The starting design is a 64-residue minibinder whose two helices lie against a DUF1330 domain-containing protein from Alphaproteobacteria.

Target sequence: MSTSPERQGAVAERIEKLIAAYGEGEGRPSRAQWQALAALPEEAPVTLLNFFKFRAEARYGTGSGEAPCTGAEAFSRYAAVSAPALERAGGHFKLLAPFGGSFIGADEDWDFVAAGSYPGRNAVLALFEDEDYRRCYVHRVAACERQKVFFCPA

Starting sequence: SEALRALDRVMEALERISRRTKRNYPETDPLANRLLSQVFVGMPAVLAAKAVVTRLERRARGGQ

Folding the sequences together gives this model.
Amino acid sequence: MSTSPERQGAVAERIEKLIAAYGEGEGRPSRAQWQALAALPEEAPVTLLNFFKFRAEARYGTGSGEAPCTGAEAFSRYAAVSAPALERAGGHFKLLAPFGGSFIGADEDWDFVAAGSYPGRNAVLALFEDEDYRRCYVHRVAACERQKVFFCPA
Amino acid sequence: SEALRALDRVMEALERISRRTKRNYPETDPLANRLLSQVFVGMPAVLAAKAVVTRLERRARGGQ
Repeated sequence: MSTSPERQGAVAERIEKLIAAYGEGEGRPSRAQWQALAALPEEAPVTLLNFFKFRAEARYGTGSGEAPCTGAEAFSRYAAVSAPALERAGGHFKLLAPFGGSFIGADEDWDFVAAGSYPGRNAVLALFEDEDYRRCYVHRVAACERQKVFFCPA
Repeated sequence: SEALRALDRVMEALERISRRTKRNYPETDPLANRLLSQVFVGMPAVLAAKAVVTRLERRARGGQ
């Protein structure tokens, strides 16, 4: 069942607000990536598979006021705030582990893996709309040399 | 080093908590999910501590 035109218009408006608040790229979803998530059936559960590689030194913008720290330290600031925000949005964690290595394919280099489950794509939007989550996201961006986030309907 | 090995044991304990929680409770259990959220907070903190210990130990070697 496709979402009605009125609900699709409302989701598009939410996505534009999120893009305005977060920007695109460098650890932030692009417009196309938001649209791909929104194209999922509204009721389908969603899992986000997150792979993080931390910087040696966290990289905050000029004038941020943050004391120098490692990327992993910056990520822990993000984690402390984002965990309760994820719970408020209806999410929960399916997998949490240090990266173990590539089993098949080219070797890849990651530090930490987290899989979060959400009751639907609207819960993912609600997470990013959470005011505490929005404010702490800068720590995740400062922390990560690379990240990849995949979503699955499950 | 002894500090890094101790932090590895802390990480292993967090991994064990995560696996036992998922095995023993349904995904819909809000208390189990809260526990997993605390594991999510804890694992990056251990990785952060390991990063700092590594820098301290390198500084000690490079301070010759």

The binder's second helix makes most of the contacts, with Phe40 nestled among the target's Phe75, Phe93, Leu96 and Phe112. The first helix and connecting loop touch the target's strands. All structures and binding changes here come from a computational model, not from measurement. Each variant makes one substitution in the reference, the best binder so far.

Leu47Met changes a second-helix residue resting on the target's Phe112. The predicted association improves, and this variant becomes the reference. Methionine keeps that contact and adds the target's Phe54 and Pro98, probably because its longer, flexible chain reaches further across the hydrophobic patch.

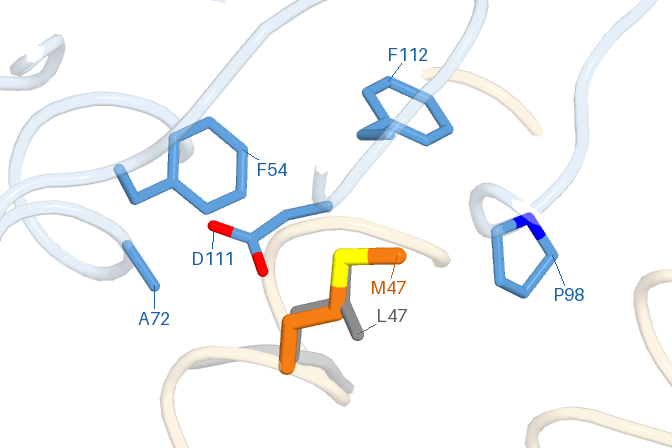
Leu47Met beside the target's Phe54, Pro98 and Phe112, with the old side chain gray, the new one orange and target residues blue. Only one of the repeated predictions is pictured each time, with dashes for its possible hydrogen bonds; the text goes by what most predictions agree on, which may be fewer bonds.

Ala48Phe enlarges a residue lying against the target's helical Ala72 and Glu73. The predicted outcome is a large loss of affinity. The ring touches the same pair, but nearby binder residues lose the target's Ser76 and Thr70, suggesting that its bulk pushes the helix away.

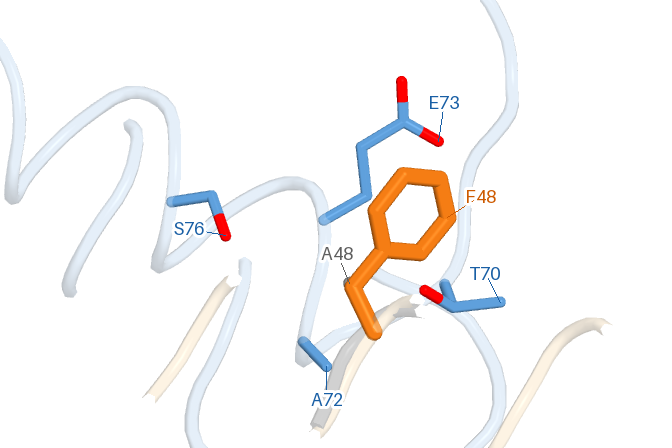
Ala48Phe with the target's Thr70, Ala72, Glu73 and Ser76.

Ser18Asn alters a first-helix residue that grazes the target's Leu96. This binder should bind less avidly than the reference, according to the model. Asparagine hydrogen-bonds to the Leu96 backbone while packing shifts along the second helix; the contacts do not clearly explain the loss.

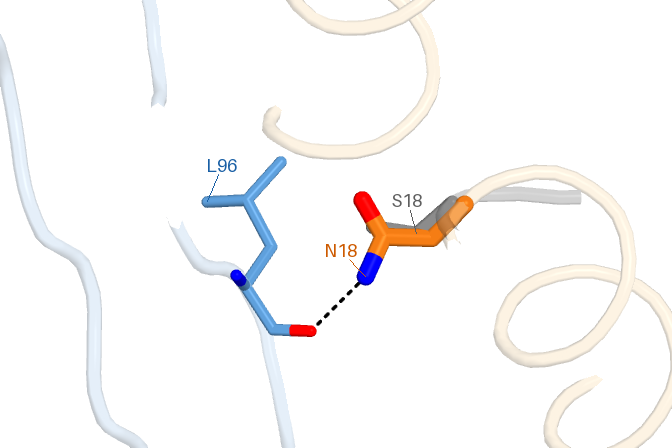
Ser18Asn with the target's Leu96.

Ala48Asn puts an amide in place of the methyl group facing the target's Ala72 and Glu73. From what the model says, binding is likely unaffected. Asparagine hydrogen-bonds to the target's Thr70 and Glu73, which may offset the packing lost by the binder's Val41, Pro44 and Ala51.

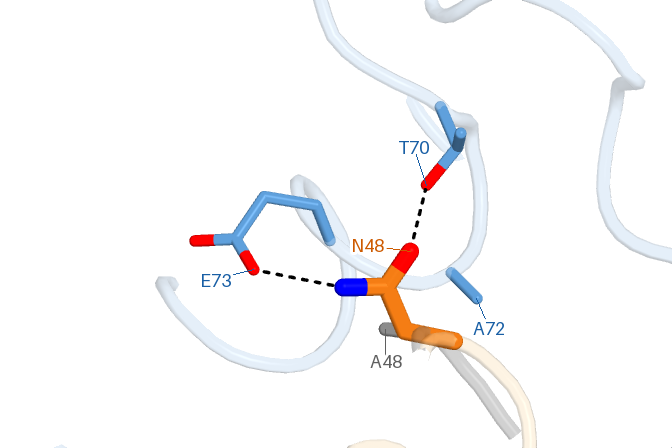
Ala48Asn with the target's Thr70, Ala72 and Glu73.

Met47Glu brings a charge to the position touching the target's Phe54, Pro98 and Phe112. It seems highly unfavorable to predicted binding. The model cannot place this binder reliably, plausibly because burying a carboxylate is costly where leucine and methionine both fit.

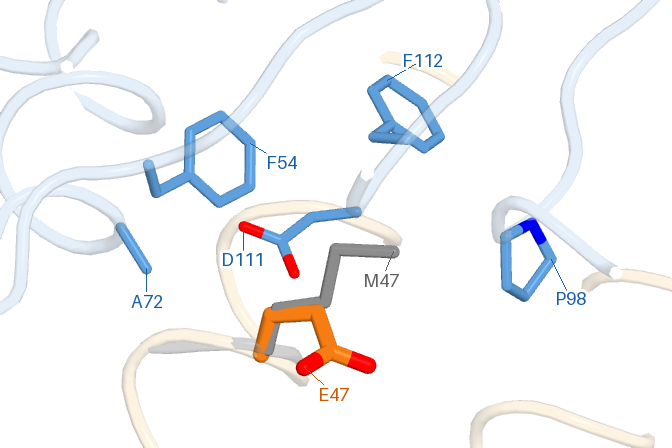
Met47Glu with the target's Phe54, Pro98, Asp111 and Phe112.

Ala48Val sets a branched side chain where alanine meets the target's Ala72 and Glu73. There is reason to expect much weaker binding, and no trustworthy arrangement of the complex emerges. Since asparagine is tolerated, size alone is an incomplete explanation: this site may accept extra bulk only with compensating hydrogen bonds.

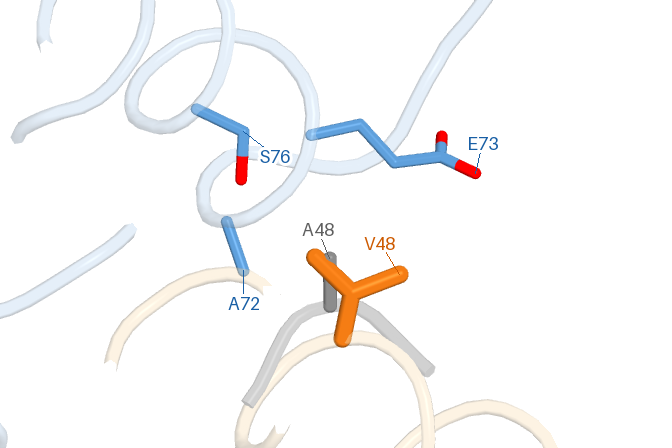
Ala48Val with the target's Ala72, Glu73 and Ser76.

Arg55Ile replaces a residue, late in the second helix, that forms a salt bridge with the target's Glu57 and touches its Thr70. The modelled association deteriorates. Isoleucine finds no lasting partner, presumably lacking the reach and charge these loop residues call for.

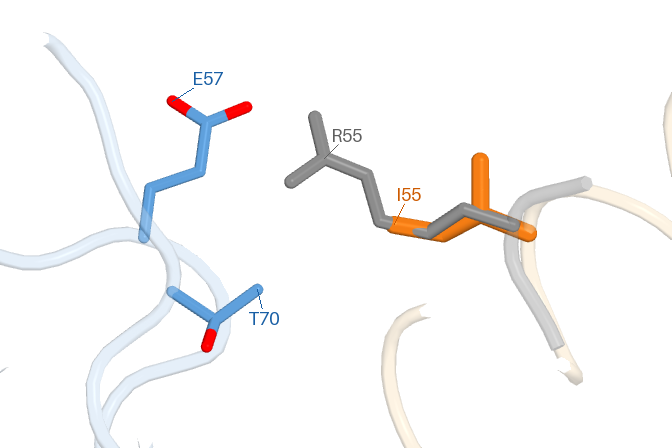
Arg55Ile with the target's Glu57 and Thr70.

Glu27Lys reverses the charge of a loop residue that lies against the target's His92 and hydrogen-bonds to it. The prediction is a loss of affinity. Lysine only brushes His92, and the target's nearby Lys94 may repel it.

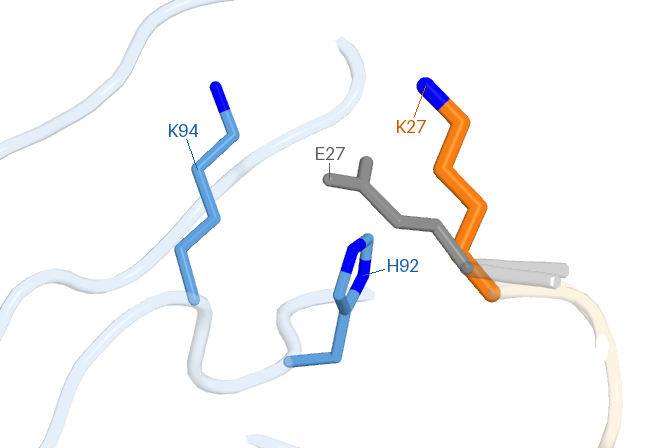
Glu27Lys with the target's His92 and Lys94.

Ala51Thr adds a branch and a hydroxyl to a second-helix residue resting on the target's Thr70. The variant is expected to bind about as avidly as the reference, which stays unchanged. Contact with Thr70 fades while the binder's Val41 gains the target's Ala79, perhaps an even trade.

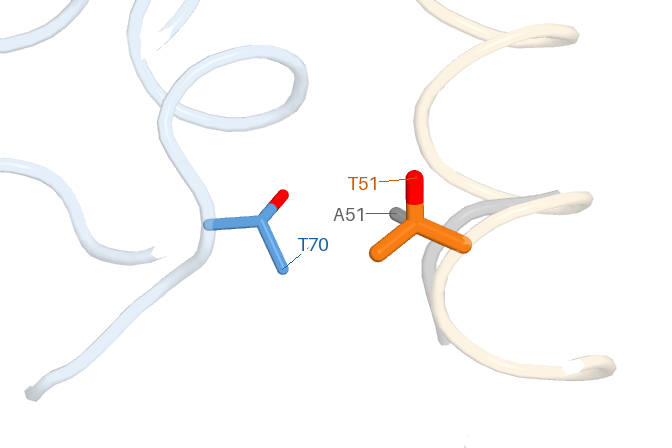
Ala51Thr with the target's Thr70.

Leu36Trp enlarges a second-helix residue packed against the target's Phe93. By the model's account, it likely diminishes binding. Tryptophan merely skims the target's Phe93 and Leu96, so the broad ring apparently cannot settle where leucine does.

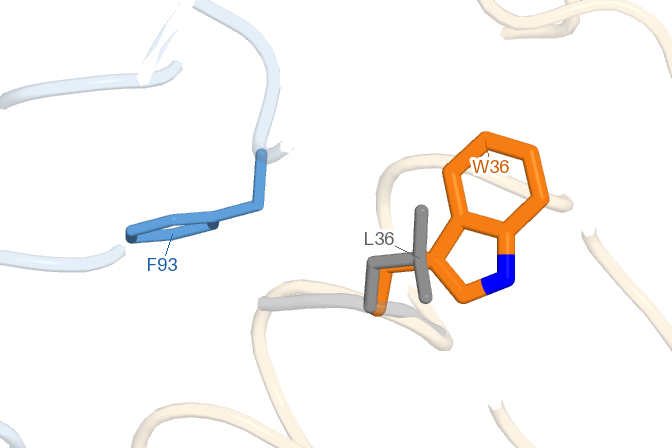
Leu36Trp with the target's Phe93.

Val41Gln places a longer, polar side chain where valine touches the target's Ala80. It appears unfavorable to computed binding. Glutamine reaches the target's Ala83 as well, but these alanine side chains offer its amide no hydrogen bond to repay the loss of water.

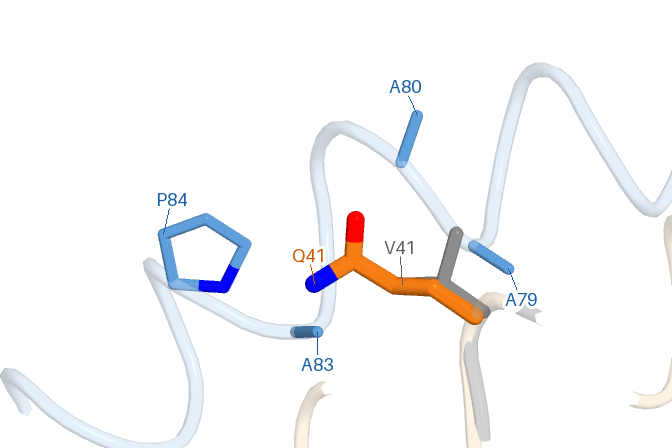
Val41Gln with the target's Ala79, Ala80, Ala83 and Pro84.

Pro44Met replaces a proline in the middle of the second helix, against the target's Phe75, Ser76 and Phe112. Stronger binding is expected, and this variant becomes the reference. Methionine keeps all three partners and adds the target's Ala79, although neighboring binder residues shed some contacts. It may fill the space better, and restoring a backbone hydrogen-bond donor may steady the helix.

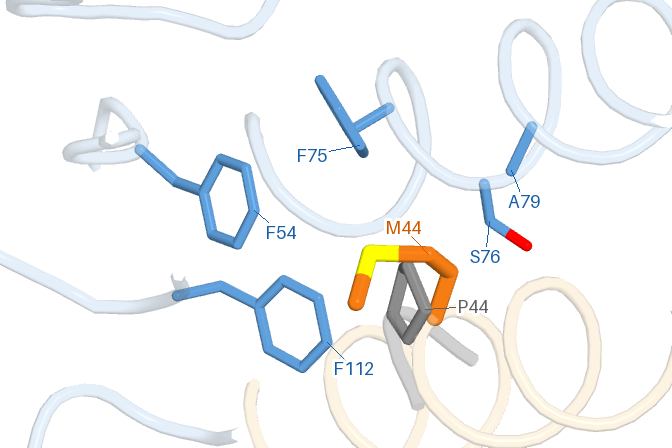
Pro44Met with the target's Phe75, Ser76, Ala79 and Phe112.

Gln38Leu changes a second-helix residue with no consistent target partner. The predicted association holds. Leucine also stays clear of the target, and a new salt bridge from the binder's Arg34 to the target's Glu87 brings no net benefit.

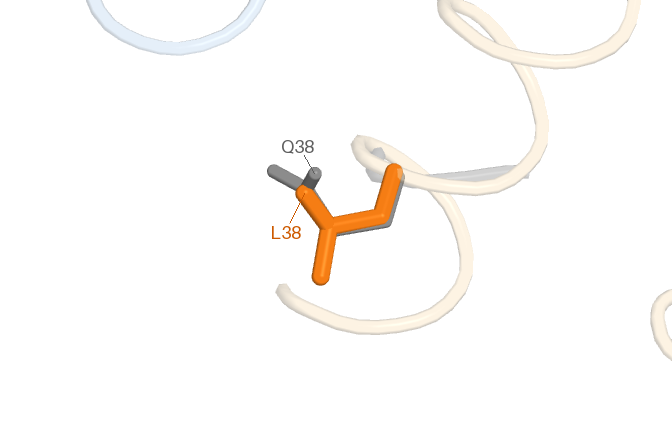
Gln38Leu, with no target residue close enough to draw.

Ala45Asn modifies a second-helix residue that just reaches the target's Ser76. The predicted outcome is essentially no change in affinity. Asparagine is equally peripheral, which probably explains the tolerance.

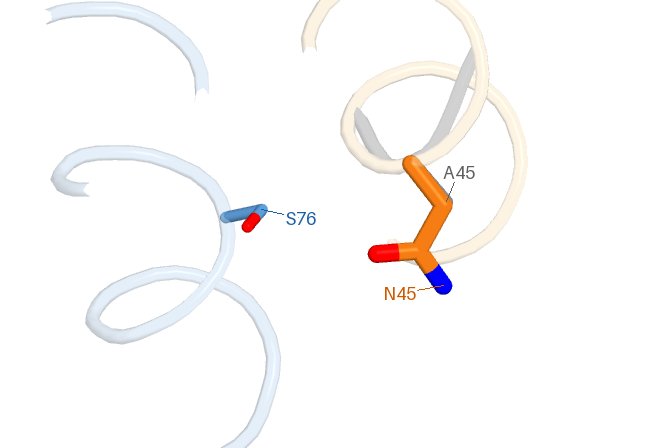
Ala45Asn with the target's Ser76.

Ser37Val removes a second-helix hydroxyl that hydrogen-bonds to the target's Glu87. This binder should, by prediction, bind less avidly than the reference. Valine packs against the target's Ala83, Pro84 and Phe93, and the binder's Asn33 gains hydrogen bonds to the target's backbone, yet these apparently cannot replace the bond to Glu87.

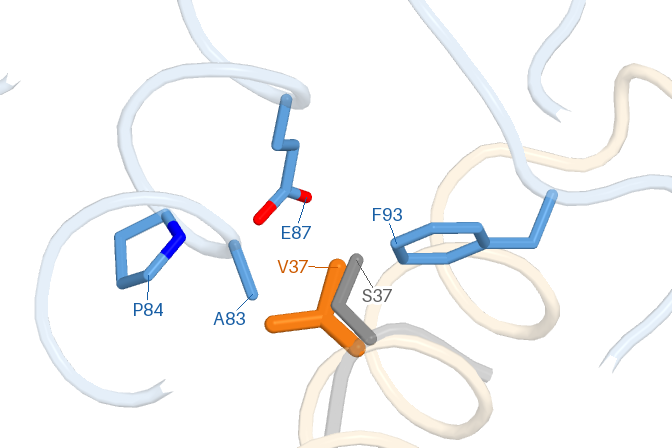
Ser37Val with the target's Ala83, Pro84, Glu87 and Phe93.

Thr28Asp charges a loop residue that makes no regular contact with the target. The model indicates that it likely has no effect on binding. Aspartate finds no partner either and presumably remains in solvent.

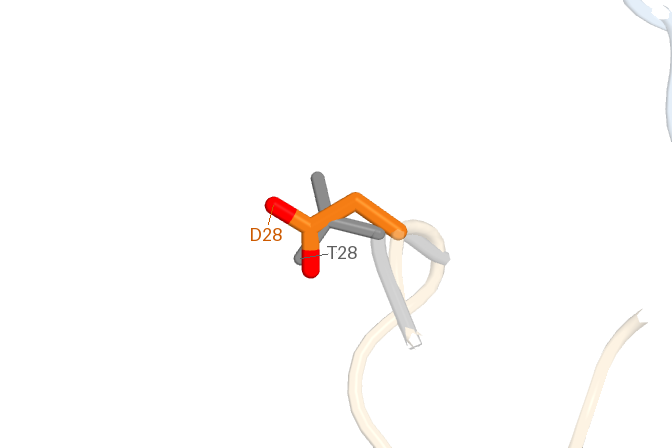
Thr28Asp, with no target residue close enough to draw.

Lys22Val shortens a first-helix residue that lies against the target's Lys94 and hydrogen-bonds to its backbone. The substitution seems favorable to modelled binding and is carried forward. Valine hardly touches Lys94, which now forms a salt bridge with the binder's Glu27. Removing a competing positive charge may allow that pairing and outweigh the lost hydrogen bond.

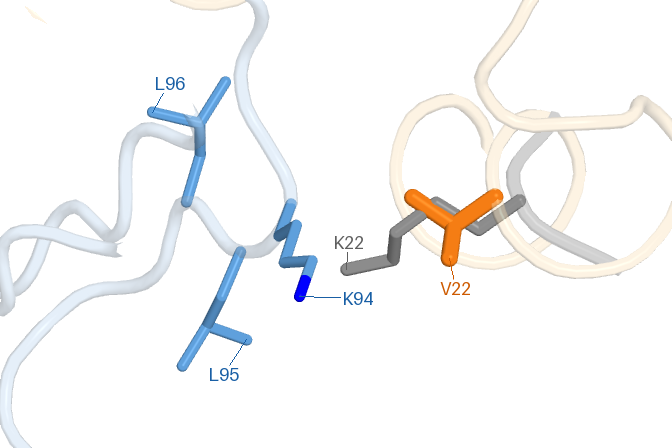
Lys22Val with the target's Lys94, Leu95 and Leu96.

Arg20Glu reverses a first-helix charge with no stable target contact. Binding is expected to be neither stronger nor weaker. Glutamate likewise engages nothing on the target, so charge here seems to matter little.

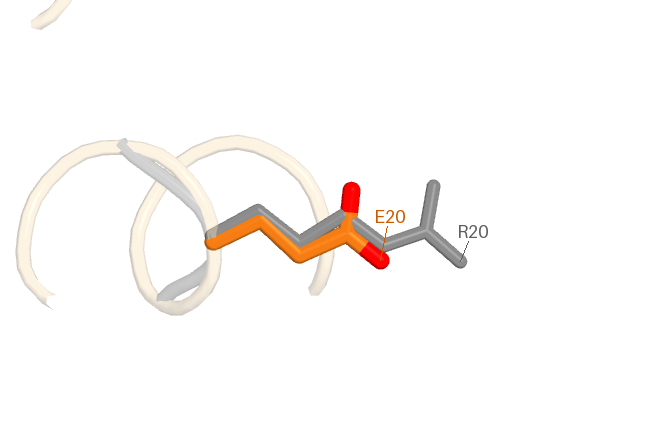
Arg20Glu, with no target residue close enough to draw.

The best design combines Leu47Met, Pro44Met and Lys22Val. It is predicted to bind far better than the starting design, with a confidently modelled interface.

Final sequence: SEALRALDRVMEALERISRRTVRNYPETDPLANRLLSQVFVGMMAVMAAKAVVTRLERRARGGQ

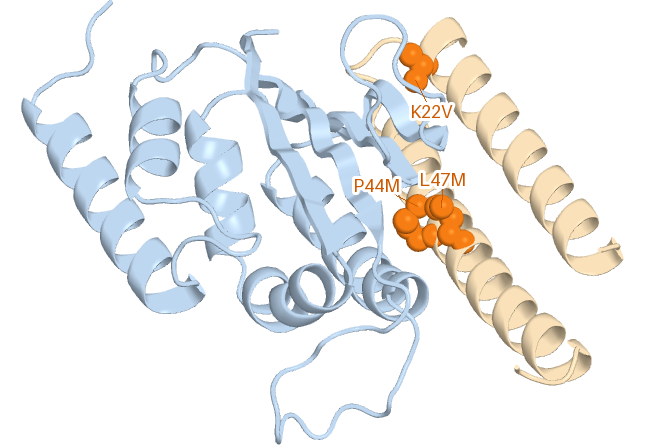
The final complex, with the target pale blue, the binder pale orange and the side chains that differ from the start as orange spheres.

The predictions favor a hydrophobic face on the binder's second helix. Phe40 and Met43, neither varied here, cover the target's Leu96 and Phe112, while flexible methionines at binder positions 44 and 47 reach toward its Phe75 and Phe54. Beside them, the binder's Leu36, Val41 and Ala48 suit modest nonpolar side chains, though position 48 tolerates asparagine.

Around this core, the model favors matched polar pairs: the binder's Ser37 with the target's Glu87, its Arg55 with the target's Glu57, and its Glu27 with the target's His92 and Lys94, helped by valine rather than lysine at binder position 22. Binder positions 20, 28, 38, 45 and 51 accept the substitutions tried without predicted gain. The changes to avoid are, above all, a negative charge at 47 and larger nonpolar groups at 48, followed by tryptophan at 36, amides at 18 or 41, and any that break those polar pairs.